The surface that this nanobody covered on its target, a HicB-like antitoxin domain-containing protein from Chloroflexota, consisted of a short, largely helical stretch and the strand that follows it. All structures and binding effects described here were predicted by computation, and none was measured.

Target sequence: MNMFTFTGILIREDQGYSSLCPELDIASVGKTPQEAKAMLLEAAALHLEGAIEDGLPYLRPVPVEADPRITEPDKVTEVFRFKVDVAVHAYA

Starting nanobody: QVQLVESGGGSVQAGGSLRLSCAASGSISSIEVAGWYRQAPGKQRELVAAIIDDDLTYYADFVKGRFTISRDNAKNTVYLQMNSLKPEDTAVYYCKAMFRKSASGYTVETYWGQGTQVTVSS

Predicted starting complex, target first:
């Protein structure tokens, strides 16, 4: 089991929330903060699993000048850390 | 209530240096993001430099190489070291900071300072 730790940014929208993982450039949405966070974790896990399985780079950082913490700071309501487990498989 | 107070502005001759400080007062846990902006008369406020966490930095093209943003987490203070100043750098400089409200929570809020004047003479 490999543990990865990433940043989650929660952004208030007119009709709910969006969420962003800036290290992976992965985004999700939800009607509630908890839904937006849960959907972000799922999307990040799928991205990591697919990239690692295919031997591709998984980091795709959003440039600092495009990060919502810089561009739309008044809409950012939470900044959190989350962890993703990725199973490593061996094949014969 | 959190206030950001800029200091270190003033008048200086071209080629000179100034160090701006932005100190946070009030009940805060830590700085998540900080930035310096400037506004010259008749112009829009523009981003000068930003820092995320301790080391992800951005500098606008017009100031790259002359200015350095830094932070002191123990003092909740953000700095802008400005070297080789030019008359074109004359403006009111504002700090902006996004803070965590508590050590155990995720909630953040963003605050702006009132600004400090920097004047660079030929």
């Amino acid at each position: 089991m490999n543990m990865f730790t990433f940043t989650g940014i929660l952004i208030r929208e007119d009709q709910g929330y969006s969420s962003l993982c800036p290290e992976l450039d992965i985004a999700s949405v939800g009607k509630t903060p908890q839904e937006a966070k849960a959907m972000l974790l799922e999307a990040a896990a799928l991205h990591l699993e697919g990239a690692i399985e295919d031997g591709l780079p998984y980091l795709r950082p959003v440039p600092v000048e495009a990060d919502p913490r810089i561009t739309e700071p008044d809409k950012v309501t939470e900044v959190f850390r989350f962890k993703v487990d990725v199973a490593v498989h061996a094949y014969a | 209530q959190v206030q950001l107070v800029e200091s270190g502005g003033g008048s200086v001759q071209a080629g000179g240096s100034l160090r701006l400080s932005c100190a946070a007062s009030g009940s805060i846990s830590s700085i998540e993001v900080a930035g310096w902006y400037r506004q010259a008369p008749g112009k829009q406020r523009e981003l000068v430099a930003a820092i995320i966490d301790d080391d992800l930095t951005y500098y606008a093209d017009f100031v790259k190489g002359r200015f350095t943003i830094s932070r002191d987490n123990a003092k909740n203070t953000v700095y802008l070291q400005m070297n080789s100043l030019k008359p074109e750098d004359t403006a009111v400089y504002y700090c902006k900071a996004m803070f965590r409200k508590s050590a155990s929570g995720y909630t953040v809020e963003t605050y702006w300072g009132q600004g400090t004047q920097v004047t660079v003479s030929s």

Residues are numbered sequentially along each chain, not by an antibody scheme. In the starting model, the binder's CDR1 and CDR2 met the target between Val64 and Ile70, while CDR3 passed over target Pro73 and ran beside the strand from Thr77 to Arg81. Binder Glu32 and Asp53 formed salt bridges with target Arg69 and Arg81, respectively. Each mutant was made from the best design so far and compared with it, and its substitutions were carried forward only if it did better.

The Y58N mutant, modelled with the target, was seemingly a far weaker binder than the starting design. Tyr58 in CDR2 had rested against target Val64 and Glu65. Asparagine is shorter and more polar, and probably could not replace the broad face of the ring. No reliable binding arrangement emerged for the mutant, so its own contacts were unknown.

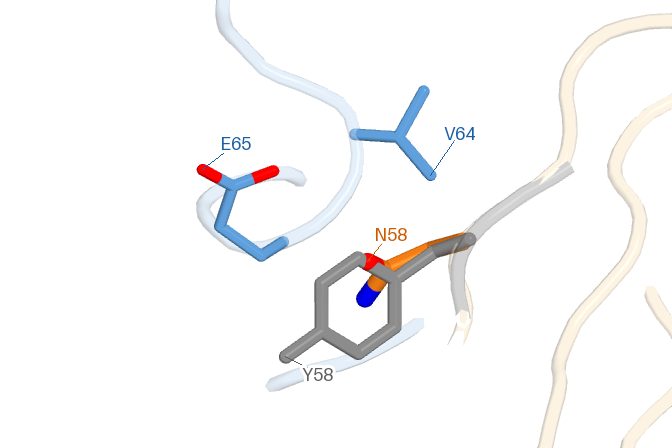
Y58N beside target Val64 and Glu65, with the old side chain in gray, the new one in orange and target residues in blue. Here and below, any dashes link polar atoms that lie close in one sampled model; the text goes by what most predictions agree on, which may be fewer bonds.

With I52V/R100V/V108Q, the binder was predicted to hold the target much less tightly. Ile52 in CDR2 had nestled among target Val64, Asp67, Arg69 and Ile70. In CDR3, Arg100 had hydrogen-bonded to the backbone of target Val79, and Val108 had lain along Val76 to Val79, pairing its backbone with that of Thr77. The mutant could not be placed with confidence, and the loss could not be assigned to any one substitution.

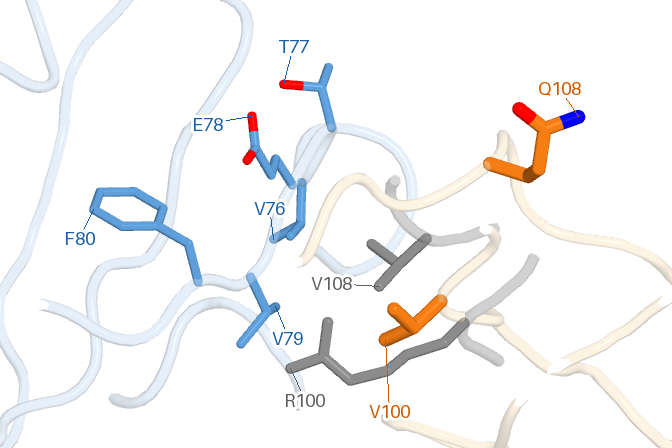
V108Q and R100V beside target residues Val76 to Phe80.

Carrying I52E/L56T/T107R, the binder was expected to bind far less readily. Leu56 in CDR2 had only grazed target Val64, as Thr107 in CDR3 had grazed Thr77 and Glu78. Glutamate at 52 would bring a negative charge near target Asp67 and the nonpolar Val64 and Ile70. That was a plausible cause, but the substitutions came together and the modelled complex was too uncertain to confirm it.

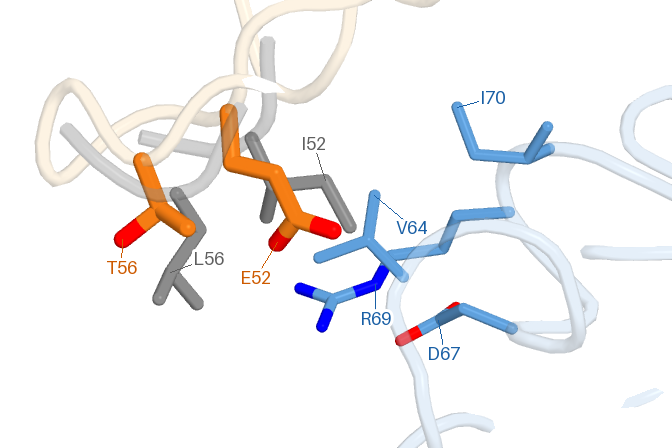
I52E and L56T, laid onto the earlier design's pose, near target Val64, Asp67, Arg69 and Ile70.

With V33W/I52Y/R100M applied, computed binding was greatly reduced, and the binder sat differently. Val33 in CDR1 had touched target Arg69 and Ile70, whereas Trp33 lay on target Leu56 and Pro57 and hydrogen-bonded to the Gly55 backbone. Tyr52 met the target's Leu56 and Tyr58, bonding to the backbone of the former. Met100 lacked the old bond to target Val79 and merely brushed Leu59. The aromatic rings may have been too bulky for the original site.

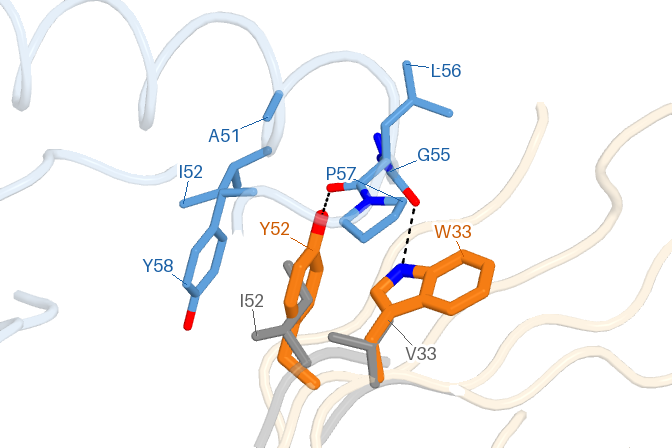
I52Y and V33W, with the old binder laid onto the new pose, near target Gly55, Leu56, Pro57 and Tyr58.

For T110D, the predicted outcome was a large loss of affinity. Thr110 in CDR3 had sat against target Pro73, and the mutant had no dependable placement. Aspartate would put a negative charge beside the proline ring and close to target Asp74, so repulsion or the cost of shedding water may have been responsible.

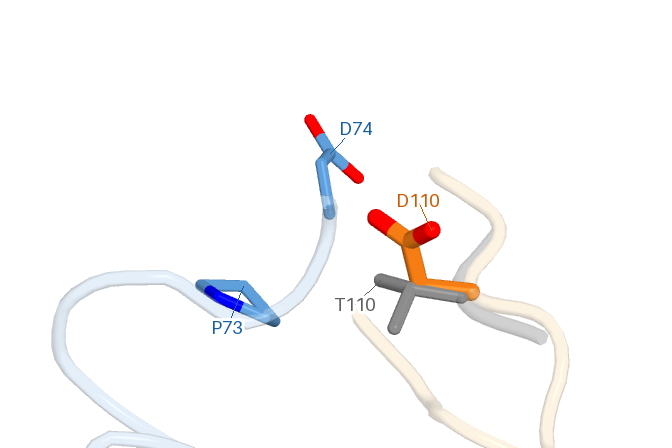
T110D, laid onto the earlier design's pose, beside target Pro73 and Asp74.

When V108N was made, the binder was predicted to bind far worse. Val108 had covered target Val76 to Val79 while making a backbone hydrogen bond with Thr77. Valine is nonpolar and favors an extended backbone, both useful beside a strand. Asparagine is similar in size but offers neither property, which may explain why no convincing complex formed.

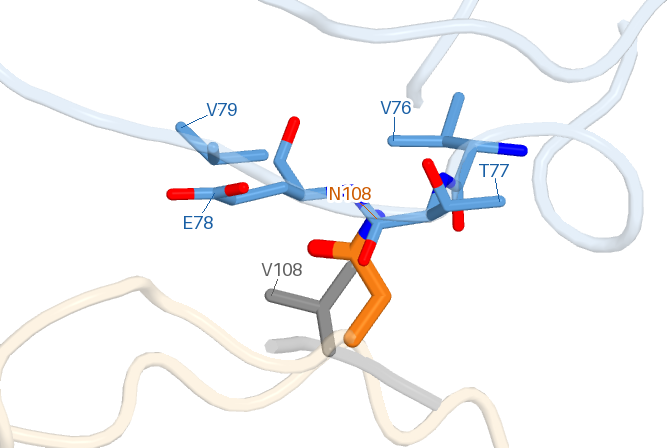
V108N beside target Val76, Thr77, Glu78 and Val79.

The I52M/V108L/T110F mutant was modelled as a much weaker binder. Ile52 had fitted against the target's helical stretch, Val108 against its strand and Thr110 against Pro73. The replacements were all hydrophobic but longer or bulkier, and the binder's position became uncertain. Shape therefore seemed to matter beyond nonpolar character, although the share of each substitution was unclear.

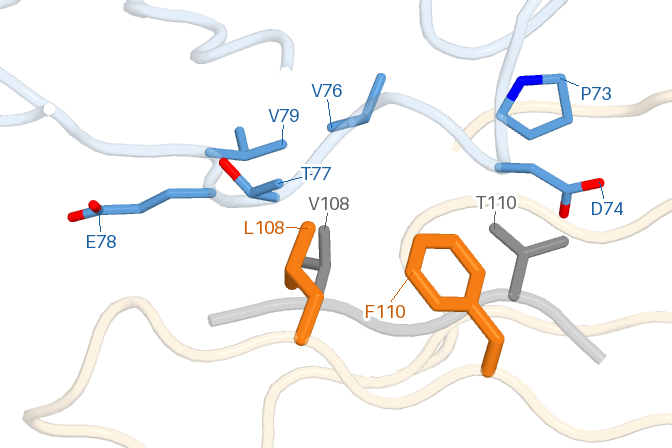
V108L and T110F near target Pro73, Asp74 and Val76 to Val79.

With T57R, the modelled binder appeared to bind about as tightly as before. Thr57 in CDR2 had made only glancing contact with target Val64, and arginine found no lasting partner. The position probably lay far enough toward the rim to accept a long, charged side chain without benefiting from it.

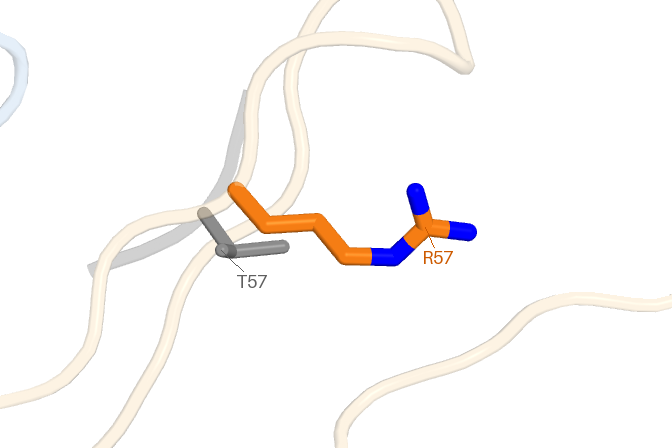
T57R, with no target residue close enough to be drawn.

Bearing L56F, the binder was expected to bind less readily. Like the leucine before it, the phenylalanine in CDR2 only skimmed target Val64, so the larger ring added no real packing. The contacts did not explain the decline.

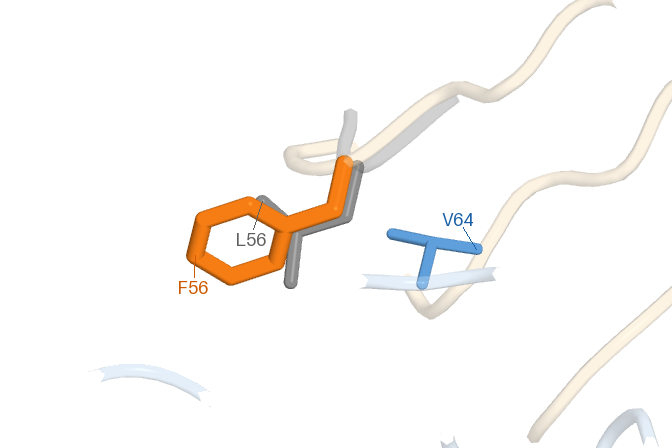
L56F near target Val64.

With I52L applied, predicted binding was roughly maintained. Leucine kept the contact with target Val64 but lost those that isoleucine had made with Asp67, Arg69 and Ile70. Meanwhile binder Leu56 settled onto Val64, perhaps making up the difference. The starting sequence remained the best design so far.

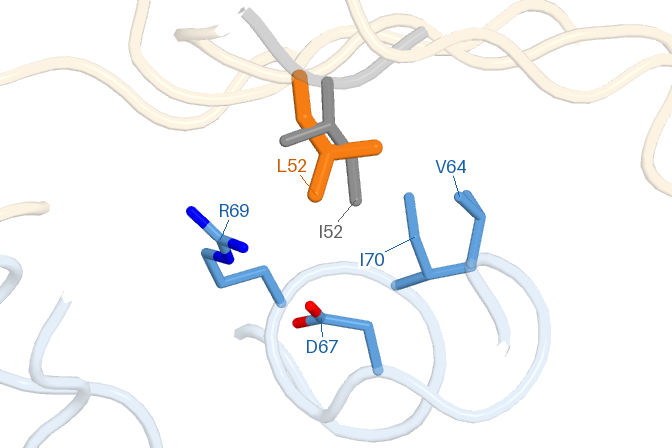
I52L among target Val64, Asp67, Arg69 and Ile70.

For E32W, the computed result was a steep drop in affinity. Glu32 in CDR1 had formed a salt bridge with target Arg69 and leaned on Val79, spanning the helical stretch and the strand. Tryptophan removed the charge and added considerable bulk. Either could have done the damage, and the mutant gave no trustworthy structure to tell them apart.

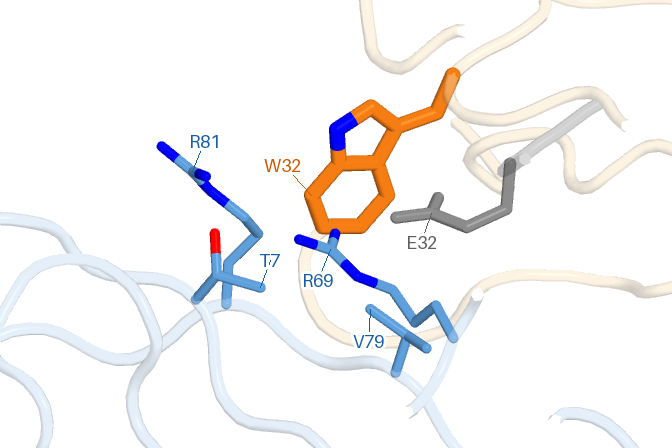
E32W near target Thr7, Arg69, Val79 and Arg81.

When V108L was made alone, the binder was expected to bind much worse. Valine's packing along target Val76 to Val79 and its backbone bond to Thr77 gave way to an ill-defined complex. Since polar asparagine and nonpolar leucine both fared badly, the position seemed to need valine's compact shape, branched at the beta carbon. This substitution could also have sufficed for the loss with I52M/V108L/T110F.

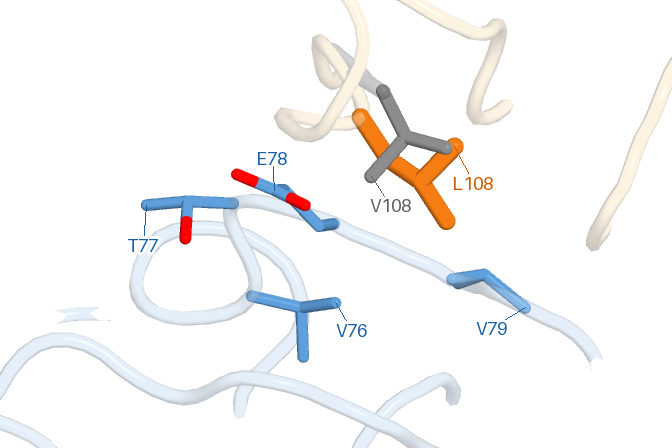
V108L, laid onto the earlier design's pose, beside target Val76 to Val79.

The A50Q mutant was, in the model, a far weaker binder. The methyl group of Ala50 in CDR2 had sat directly against target Ile70. Such a close, nonpolar contact probably left little room for a longer polar side chain, though the mutant could not be positioned well enough to show a clash.

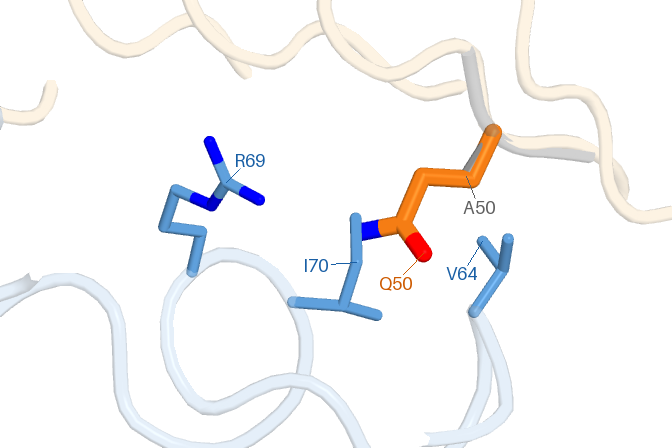
A50Q, laid onto the earlier design's pose, near target Val64, Arg69 and Ile70.

With Y106S, the binder was predicted to bind more tightly. Tyr106 in CDR3 had rested on target Glu78 and Phe80, with a backbone hydrogen bond to Val79. Serine kept that bond and the Phe80 contact, and added a hydrogen bond to Glu78. A hydroxyl close to the backbone apparently suited this acidic spot on the strand better than a large ring. The mutant became the best design so far.

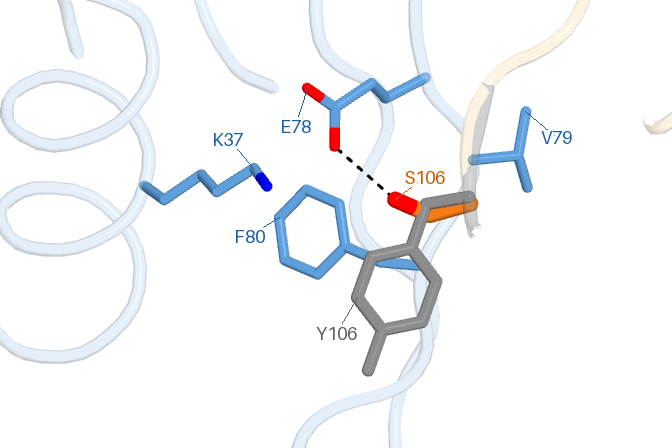
Y106S near target Lys37, Glu78, Val79 and Phe80.

With V33A/K101P/T110S added to Y106S, the binder was expected to bind more readily still. Ala33 only brushed target Arg69 and Ile70, where valine had fitted closely. Position 101 in CDR3 had no stable target contact as lysine or proline. Ser110 lay on target Pro73 and hydrogen-bonded to its backbone, as threonine had in the Y106S design.

Elsewhere, binder Lys96 in CDR3 exchanged a hydrogen bond to the backbone of target Ile70 for a salt bridge with Asp74. Binder Glu32 gained packing against target Arg69, and binder Arg100 against Val79. Smaller side chains or a stiffer loop may have let the binder settle differently, but no substitution could be credited alone. All three were carried forward.

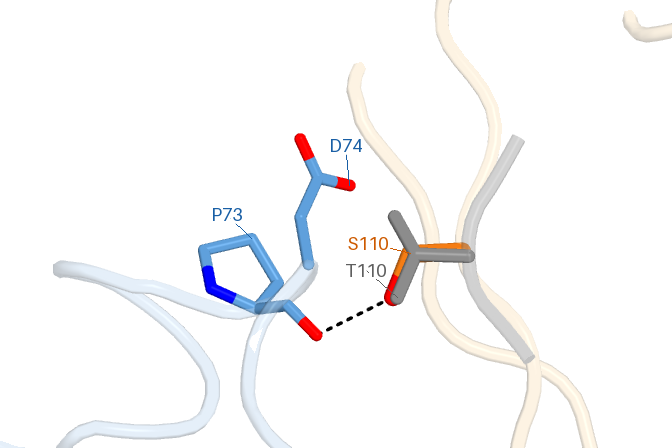
T110S beside target Pro73 and Asp74.

With I52L applied to this new background, computed binding was again about unchanged. This time leucine preserved isoleucine's contacts with target Val64, Asp67, Arg69 and Ile70. Binder Leu56 moved against Val64, while binder Asp53 lost its salt bridge to target Arg81. The gain and loss may have offset each other, and Ile52 was retained.

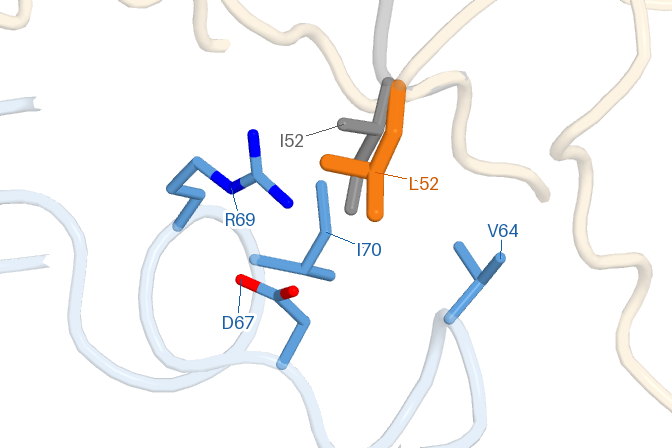
I52L with target Val64, Asp67, Arg69 and Ile70 around it.

For S30R/M98L/T107L, the prediction was essentially no change in affinity. Position 30 in CDR1 had no steady partner before or after. In CDR3, Leu98 kept methionine's contacts with target Arg69 and Val76 but not Pro73, and Leu107 pressed on Glu78, which threonine had hardly reached. Binder Ala33 drew closer to target Arg69, and Ser110 gained a hydrogen bond to Asp74. Against this, binder Glu32 lost its packing and salt bridge with Arg69, and Asp53 its bridge with Arg81. The changes seemed to cancel, and none was kept.

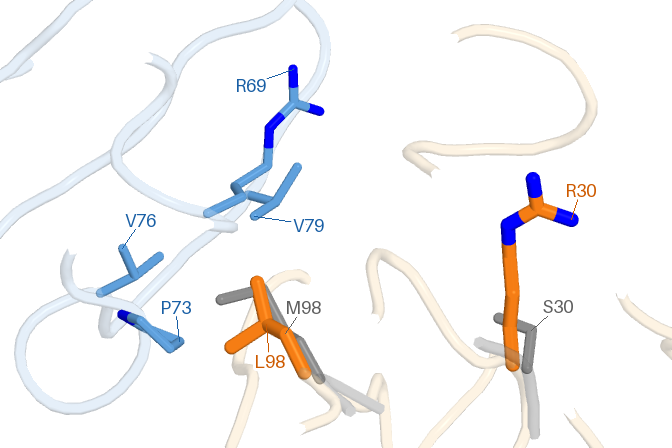
M98L and S30R with target Arg69, Pro73, Val76 and Val79.

When T107L was made alone, the binder was predicted to bind about equally well. Leucine again lay against target Glu78, replacing threonine's faint contact with Thr77 and Glu78. Nonpolar contact with a charged residue presumably offered little, and the substitution was not kept.

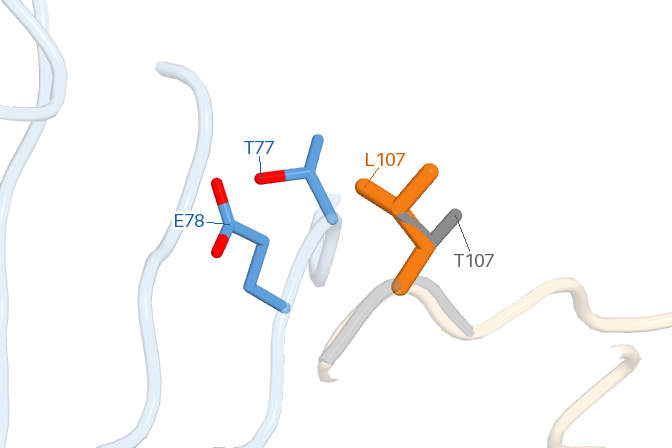
T107L beside target Thr77 and Glu78.

The best design overall carried V33A/K101P/Y106S/T110S and was predicted to bind far better than the start, with a confidently modelled interface.

Final nanobody: QVQLVESGGGSVQAGGSLRLSCAASGSISSIEAAGWYRQAPGKQRELVAAIIDDDLTYYADFVKGRFTISRDNAKNTVYLQMNSLKPEDTAVYYCKAMFRPSASGSTVESYWGQGTQVTVSS

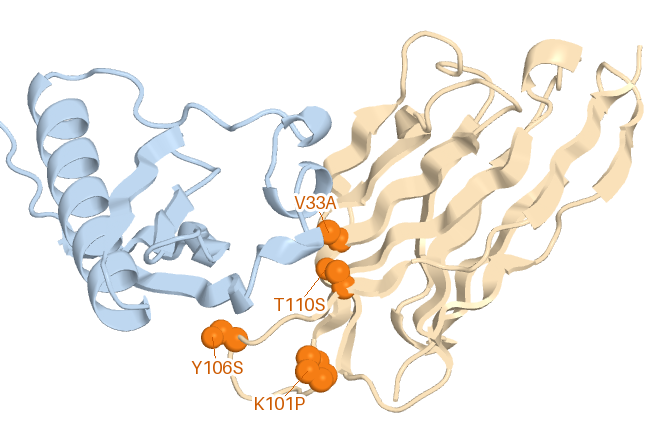
The whole final complex, with the target in pale blue, the binder in pale orange and the side chains of V33A/K101P/Y106S/T110S as orange spheres.

Taken together, the predictions favored a binder whose CDR3 paired with the target strand through compact side chains. That meant valine at 108, its backbone bonded to target Thr77, and serine at 106, bonded to Glu78 and Val79, with binder Arg100 also holding Val79. Over the target's Val64 to Ile70, they favored alanine at 50, isoleucine or leucine at 52 and tyrosine at 58. In the final model, binder Met98 covered target Arg69, Pro73 and Val76, and framework Tyr37 and Leu47 engaged Ile70. Small residues suited positions 33 and 110, although alanine and serine there were tested only together with Pro101.

The favored design also matched charges, pairing binder Glu32, Asp53 and Lys96 with target Arg69, Arg81 and Asp74, though the first two bridges could be lost without clear cost when other contacts formed. The predictions argued against an acid at 110, asparagine or leucine at 108, glutamine at 50, asparagine in place of the ring at 58, and large aromatic side chains at 32 or 56. Larger side chains at the peripheral positions 57 and 107 brought no predicted benefit.